Side-chain substitutions in a minibinder against PqqD

The surface that this binder covers on PqqD, the pyrroloquinoline quinone biosynthesis peptide chaperone from Roseobacteraceae, is made mostly of strands. They present a patch of leucine, valine and methionine side chains, bordered by arginines and polar amides and by a loop that holds a proline and a glutamate. The binder, a chain of 75 residues, meets this surface with its second and third helices and the loop between them. All structures and changes in binding described here come from a computational model that assesses predicted interfaces, and none is measured.

The target sequence is: MSADGQPQRLIVTGDMALALPRHVQLRYNKPREMWLLLAPERVLTPDPIAVVVLEKCDGAKSLHDIAVELSETYAAPVERIEADVIDMMQDLADKGFLTRTEAP

The starting binder sequence is: SSEIERLISELKPETIRNEFEFIYEIAKEYPGITEDDLIQLFEILVIPGGPLYSPEDMAKAKKIFAKILKILFGQ

Predicted complex (target, then binder):
Amino acid sequence: MSADGQPQRLIVTGDMALALPRHVQLRYNKPREMWLLLAPERVLTPDPIAVVVLEKCDGAKSLHDIAVELSETYAAPVERIEADVIDMMQDLADKGFLTRTEAP
Amino acid sequence: SSEIERLISELKPETIRNEFEFIYEIAKEYPGITEDDLIQLFEILVIPGGPLYSPEDMAKAKKIFAKILKILFGQ
């Protein structure tokens, strides 16, 4: 892998706001009733919970804030949800499907 | 292209046509899409339906998909 001056991976934390890079799309396929996460040379089939999180990743909400919102829906402690969200997002970031947004 | 649209219209089951239309929309929207990406989409969206389709319909789908790849990528 070319380093491009980046020797380490993005380490996802709850304070971060994430977004899909412009070259990544989340698309719904109606005939199969499934989601696809599309990037050059890479196609993933994210599970439904990952999709719910990704739809909230608008580059402005932190993962902690997303976890708070989800705790109202899924009746689970925020800290547990946040840990699961961080794990899911870390996996996608490692695969190149997420970017940290920079302040304007 | 009009040729790709014509090829897709030859597919009998509407479900196969709908998946081909979906794949073609993706190919048009992503200038950097690779042949391997489209093959992965075909394997995810069309191939698992094989038990539900006649062998003839699946064979035709594979042939038409190969033609579409040749048009898009010159192979």

In the starting complex, the binder's second helix lays F22 against target Y28, N29 and L36, and I26 against target L38. From the third helix, binder L41, I44 and L45 together cover target M34, L36 and V43. Polar contacts surround this core. Each round alters the running best, which is initially the starting design.

The first round pairs I23V/Y30H, and as a result predicted affinity toward the target is lost. Binder I23, in the second helix, has no steady target contact, whereas Y30, in the following loop, hydrogen bonds to target Q25 and rests against Q25 and L38. The variant cannot be placed reliably on the target. Histidine may cover the leucine less well, or valine may loosen the binder's own packing, but the two effects cannot be separated.

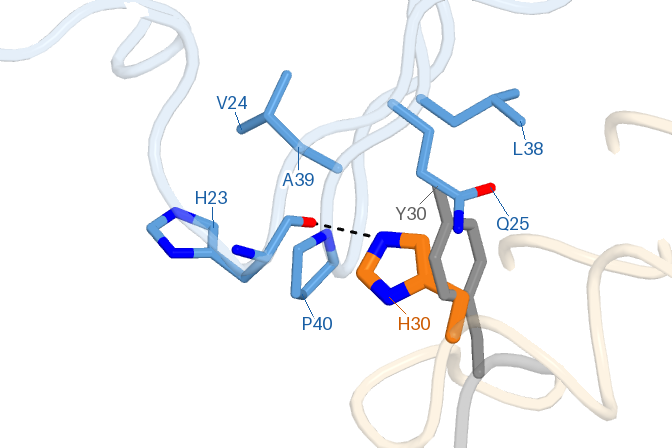
Binder Y30H is shown near target Q25 and L38, with the old side chain in gray, the new one in orange and target residues in blue. Dashes in these pictures mark polar contacts in a single prediction; a bond that most other predictions lack is treated as absent in the text.

E19R, in the second helix, seems to diminish modelled affinity. The original glutamate hydrogen bonds to target N29 and lies against P31, and no dependable arrangement emerges for the arginine. Because target R32 is nearby, a longer and positively charged side chain plausibly brings repulsion while disturbing the hydrogen bond.

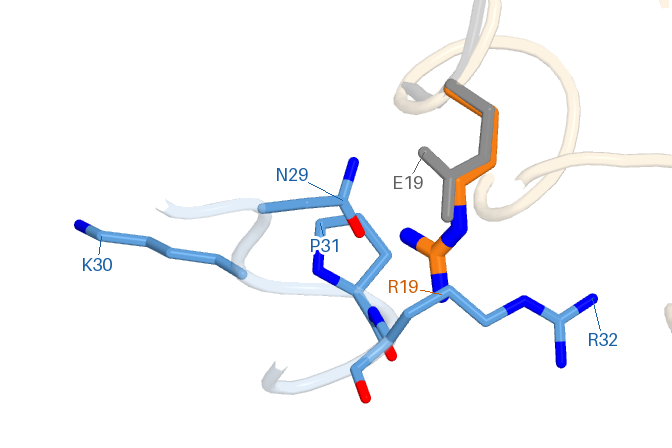
Binder E19R is laid onto the earlier design's pose beside target N29, P31 and R32.

The binder carrying Y30T roughly matches the running best in predicted binding, and the substitution is not retained. Threonine keeps a hydrogen bond to target Q25 but gives up the ring's packing against Q25 and L38, while binder E29 gains a backbone hydrogen bond to Q25. The aromatic ring thus appears dispensable, perhaps because the added polar contact offsets the lost packing.

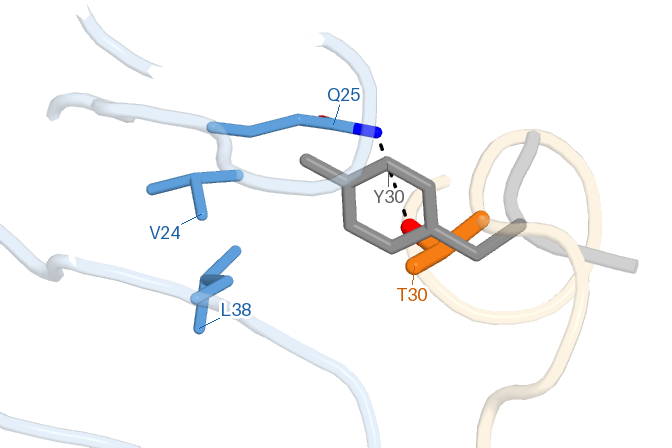
Binder Y30T is shown with target V24, Q25 and L38.

With E29K, computed affinity toward the target falls. Binder E29, at the end of the second helix, forms a salt bridge with target R27. Lysine would put a positive charge opposite that arginine, a likely reason for the decline, although the variant's placement is too uncertain to show new contacts.

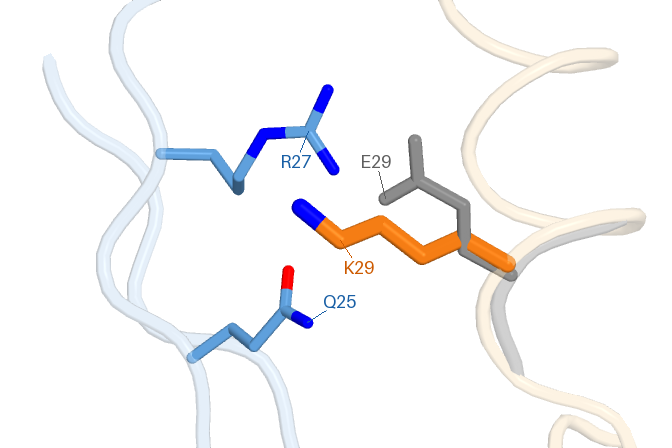
Binder E29K is laid onto the earlier design's pose near target Q25 and R27.

L45E appears to weaken predicted binding. In the third helix, binder L45 nestles against target N29, R32 and L36 and makes a backbone hydrogen bond to R32. The glutamate variant has no well-defined bound position. Although an acid might seem suited to the neighbouring arginine, burying a charge beside target L36 probably costs more than any attraction returns.

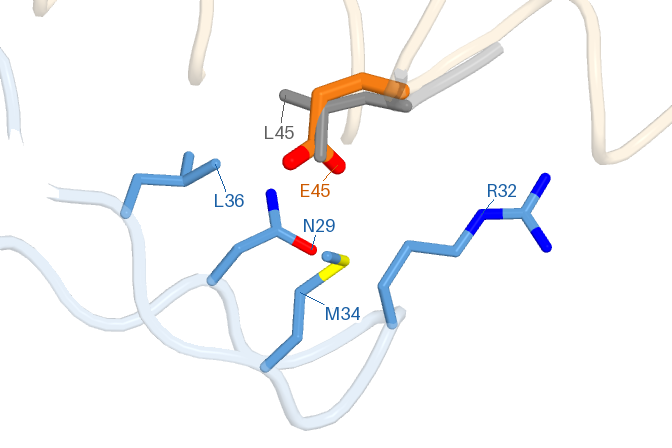
Binder L45E is laid onto the earlier design's pose among target N29, R32, M34 and L36.

The binder carrying G49D far outperforms the running best in predicted binding and takes its place. The glycine, in the third helix, only grazes target R32, whereas aspartate forms a salt bridge with it. Farther away, binder T34 gains packing against target P40, and binder T34 and Q40 both gain hydrogen bonds to the backbone of target E41. An acid here can engage the arginine without sacrificing L45, and the pairing may help seat the whole helix.

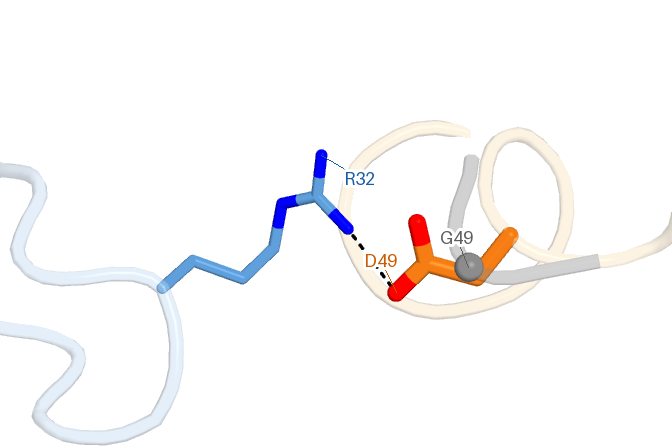
Binder G49D is shown with target R32.

As a result of D37Q, made on the design that now contains D49, predicted affinity is reduced. Binder D37, early in the third helix, touches target P40, E41 and V43 and hydrogen bonds to the backbone of E41 and R42. Glutamine still touches E41 but bonds to the backbone of target A39 instead. Binder T34 loses its contacts with the target loop, and binder L41 parts from target L36, suggesting that the longer side chain displaces this end of the interface.

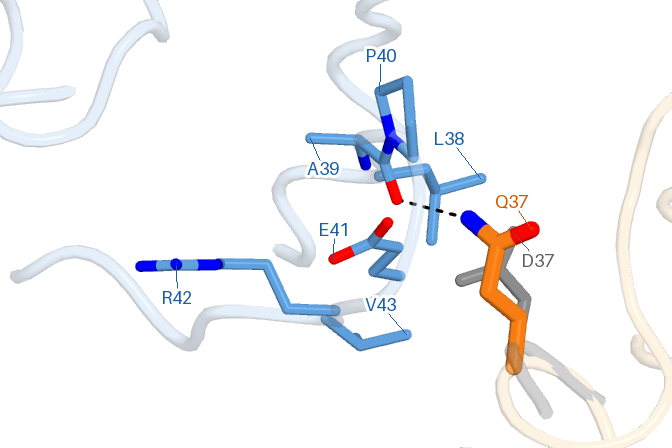
Binder D37Q is shown beside the target segment from L38 to V43.

L45F seems to diminish computed affinity sharply. Where leucine fits against target N29, R32 and L36, phenylalanine yields no trustworthy bound structure. Taken with L45E, this suggests that the site selects for shape as well as nonpolar character, with too little room for a rigid ring.

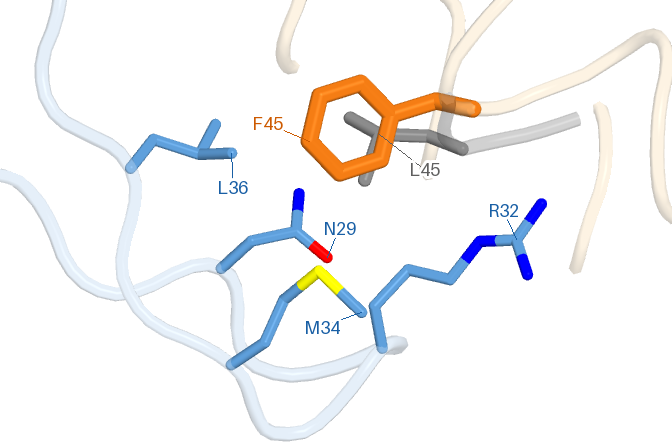
Binder L45F is shown among target N29, R32, M34 and L36.

The binder carrying Y30M/D36N is predicted to outperform the running best, and both substitutions are carried forward. Just before this round, binder Y30 hydrogen bonds to the backbone of target H23 and contacts H23, Q25 and L38. Methionine keeps only the packing against Q25 and L38. In the third helix, binder D36 sits near the like charge of target E41, while the neutral asparagine has no steady contact. Relief of that repulsion could outweigh the accompanying losses, namely the hold of binder T34 on target P40 and E41 and the bond from binder D37 to the target R42 backbone. Neither substitution is tested alone, however, so neither can take the credit.

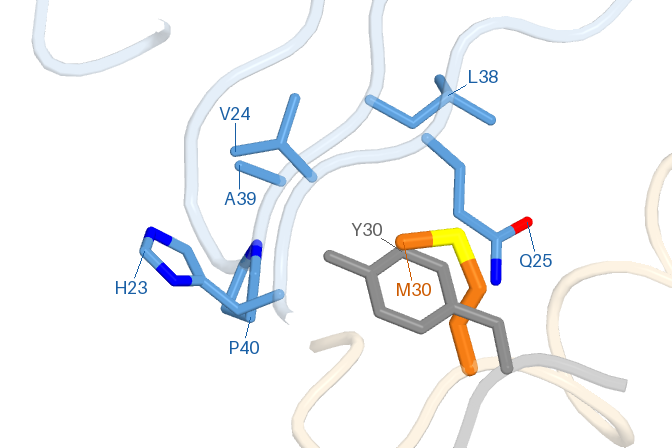
Binder Y30M is shown near target H23, Q25, L38 and P40.

With D37K, a large amount of predicted affinity is lost. Aspartate lies against target P40 and E41 and bonds to the E41 backbone. Lysine instead reaches across target L38, R42 and V43 and bonds to the A39 backbone, and binder I44 gains contact with target V43. The added contacts evidently do not compensate. As with glutamine, a longer side chain may crowd the loop, and here it also brings a positive charge toward target R42.

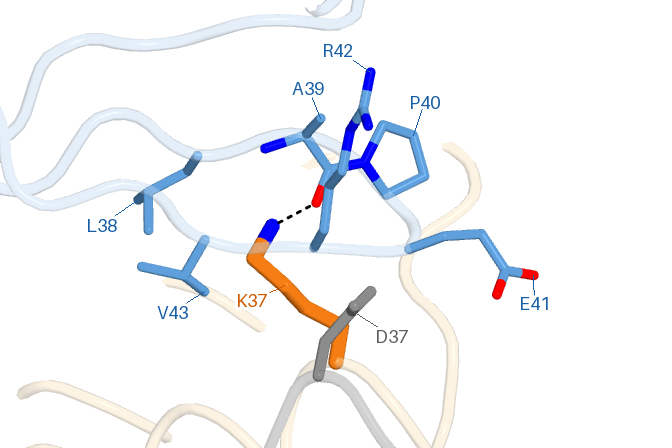
Binder D37K is shown beside the target segment from L38 to V43.

E29R appears to reduce modelled affinity greatly. The salt bridge to target R27 disappears, the new arginine merely brushes target Q25, and binder D37 comes close to the like charge of target E41. Both positive replacements at position 29 fare poorly, which supports a need for an acid opposite target R27.

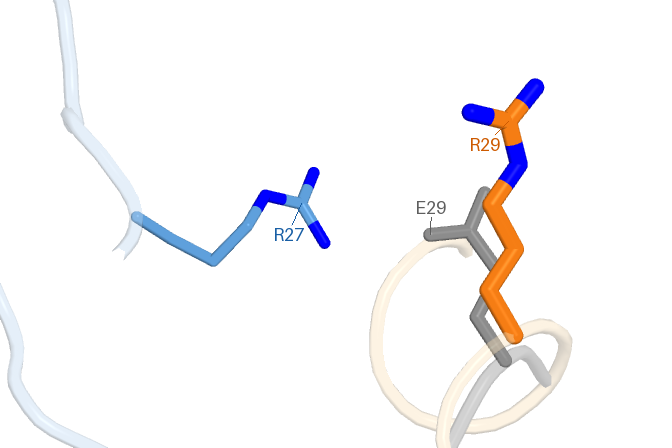
Binder E29R is shown with target R27.

The binder carrying E19D/T34S falls far short of the running best in predicted binding. The shorter acid trades contacts with target N29 and P31 for a salt bridge to R32. In the binder's loop, serine hydrogen bonds to target E41, which threonine scarcely reaches. Binder D37 bonds to the target R42 backbone but nears the charge of E41. In the core, binder I44 exchanges target M34 for V43, and binder L45 loses its packing against target N29 and L36. That loss may outweigh the new polar contacts, though it cannot be assigned to either substitution.

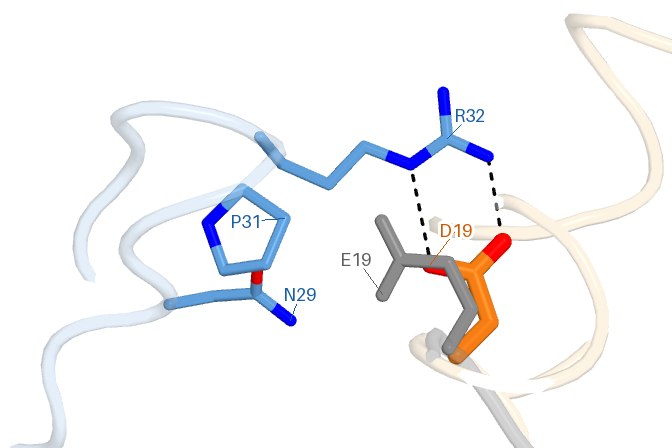
Binder E19D is shown with target N29, P31 and R32.

As a result of E25M, computed affinity drops steeply. Binder E25, in the second helix, makes only marginal contact with target R27, and the methionine variant cannot be positioned with confidence. The contacts do not explain so large an effect, although a longer-range attraction to the arginine is one possibility.

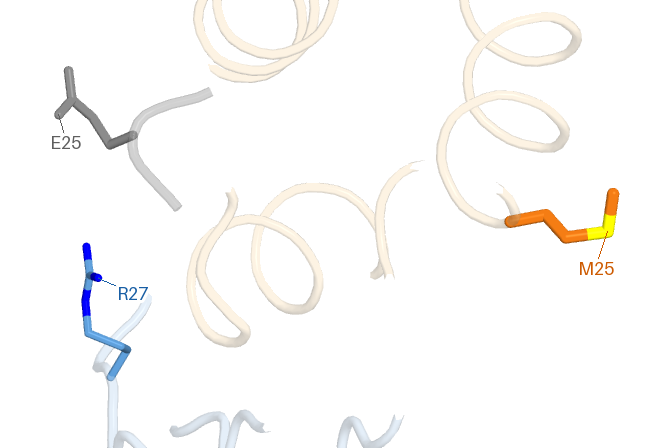
Binder E25M is laid onto the earlier design's pose near target R27.

D37G seems to enhance predicted affinity and joins the running best. Glycine gives up the aspartate's hydrogen bond to the target E41 backbone and only skims P40, E41 and V43. Meanwhile binder I26 gains contact with target R27, and binder M30 shifts from target Q25 onto A39 and P40. Removing the side chain may let the surfaces settle together while withdrawing a negative charge from near target E41. Size appears to matter, since glutamine and lysine also remove that charge yet fare worse.

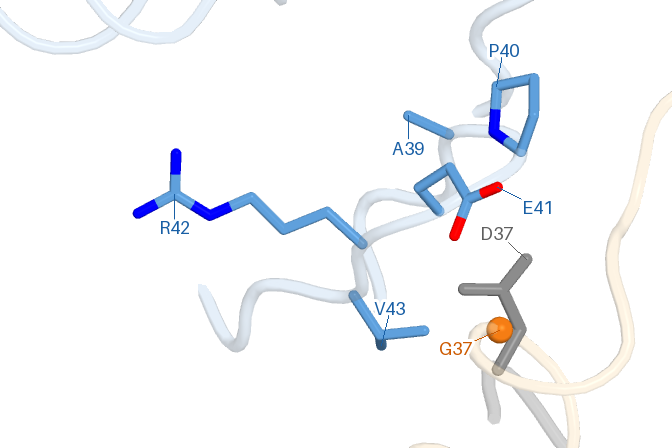
Binder D37G is shown beside the target segment from A39 to V43.

The binder carrying I26W/L41M underperforms the new running best by a wide margin in modelled binding. Tryptophan contacts target R27 and L38, as isoleucine does, and methionine extends the reach of binder position 41 from target V43 to L36 and L38 as well. Binder M30 gains target H23 and Q25, but hydrogen bonds are lost between binder T34 and target E41 and between binder L45 and target R32. Extra bulk in the core may lever the edges apart, although the share of each substitution is unknown.

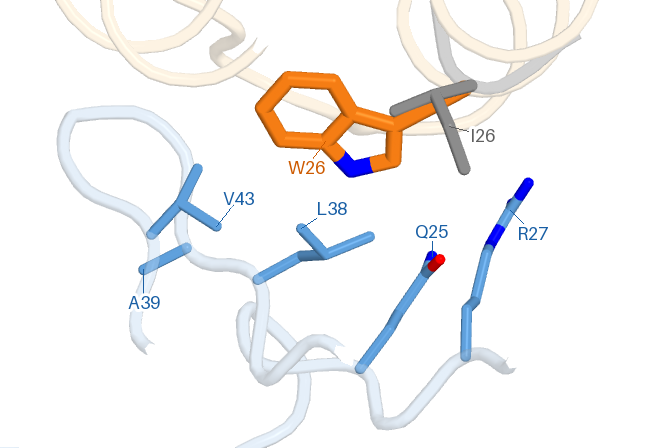
Binder I26W is shown among target Q25, R27, L38 and V43.

When E19R is made on the present running best, much predicted affinity is lost. The arginine abandons the glutamate's contacts with target N29 and P31 and lies against target R32, bringing two positive charges together. Binder F22 also loses target Y28, and new contacts from binder M30 to target Q25 and from binder L41 to target L38 do not make up the difference. This arrangement supports the repulsion inferred in the second round.

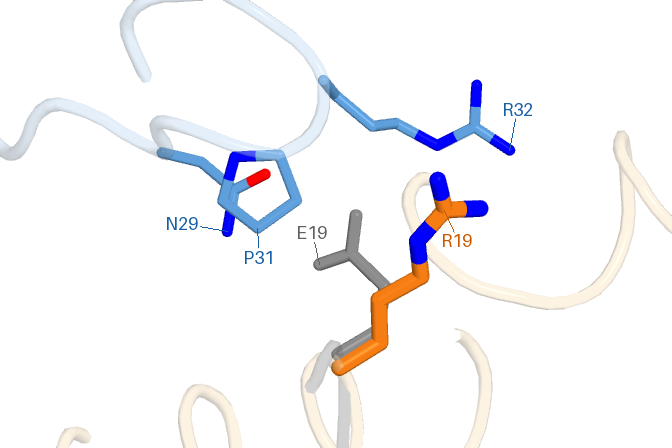
Binder E19R is shown with target N29, P31 and R32.

The best design overall carries Y30M/D36N/D37G/G49D. Its interface is modelled with confidence, and it is predicted to bind far better than the starting design.

Its sequence is: SSEIERLISELKPETIRNEFEFIYEIAKEMPGITENGLIQLFEILVIPDGPLYSPEDMAKAKKIFAKILKILFGQ

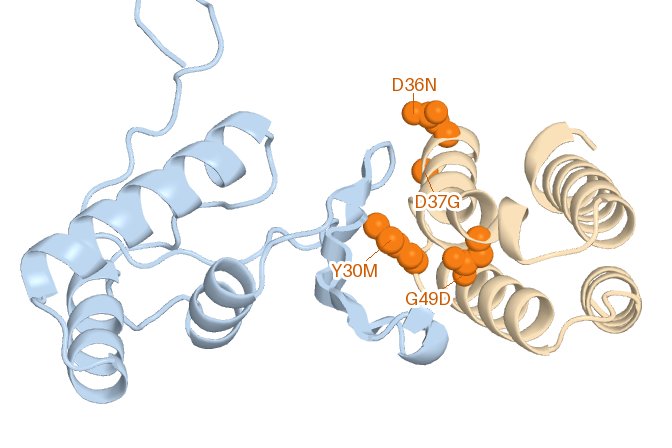
The final complex is shown with the target in pale blue, the binder in pale orange and the side chains that differ from the start as orange spheres.

The predictions favor a binder that covers the target's strands with a closely fitted nonpolar core, supplied here by F22, I26, L41, I44 and L45. Leucine at binder position 45 is preferred to either an acid or an aromatic ring, and the combination of tryptophan at 26 and methionine at 41 is disfavored. Around this core, the target's arginines call for acids: binder E29 opposite target R27, and binder D49 opposite target R32, the latter giving the largest predicted gain. Glutamate is also best kept at binder position 19, where it meets target N29 and P31, and at 25, where its role is less clear. Positive charges at binder positions 19 and 29 are to be avoided.

Near the target loop of P40 and E41, the predictions favor little bulk and no added charge. Glycine suits binder position 37, where long side chains do poorly, and binder T34 and Q40 supply hydrogen bonds to the target backbone. Methionine at binder position 30 and a neutral asparagine at 36 are favored as a pair, and position 30 does not need an aromatic ring.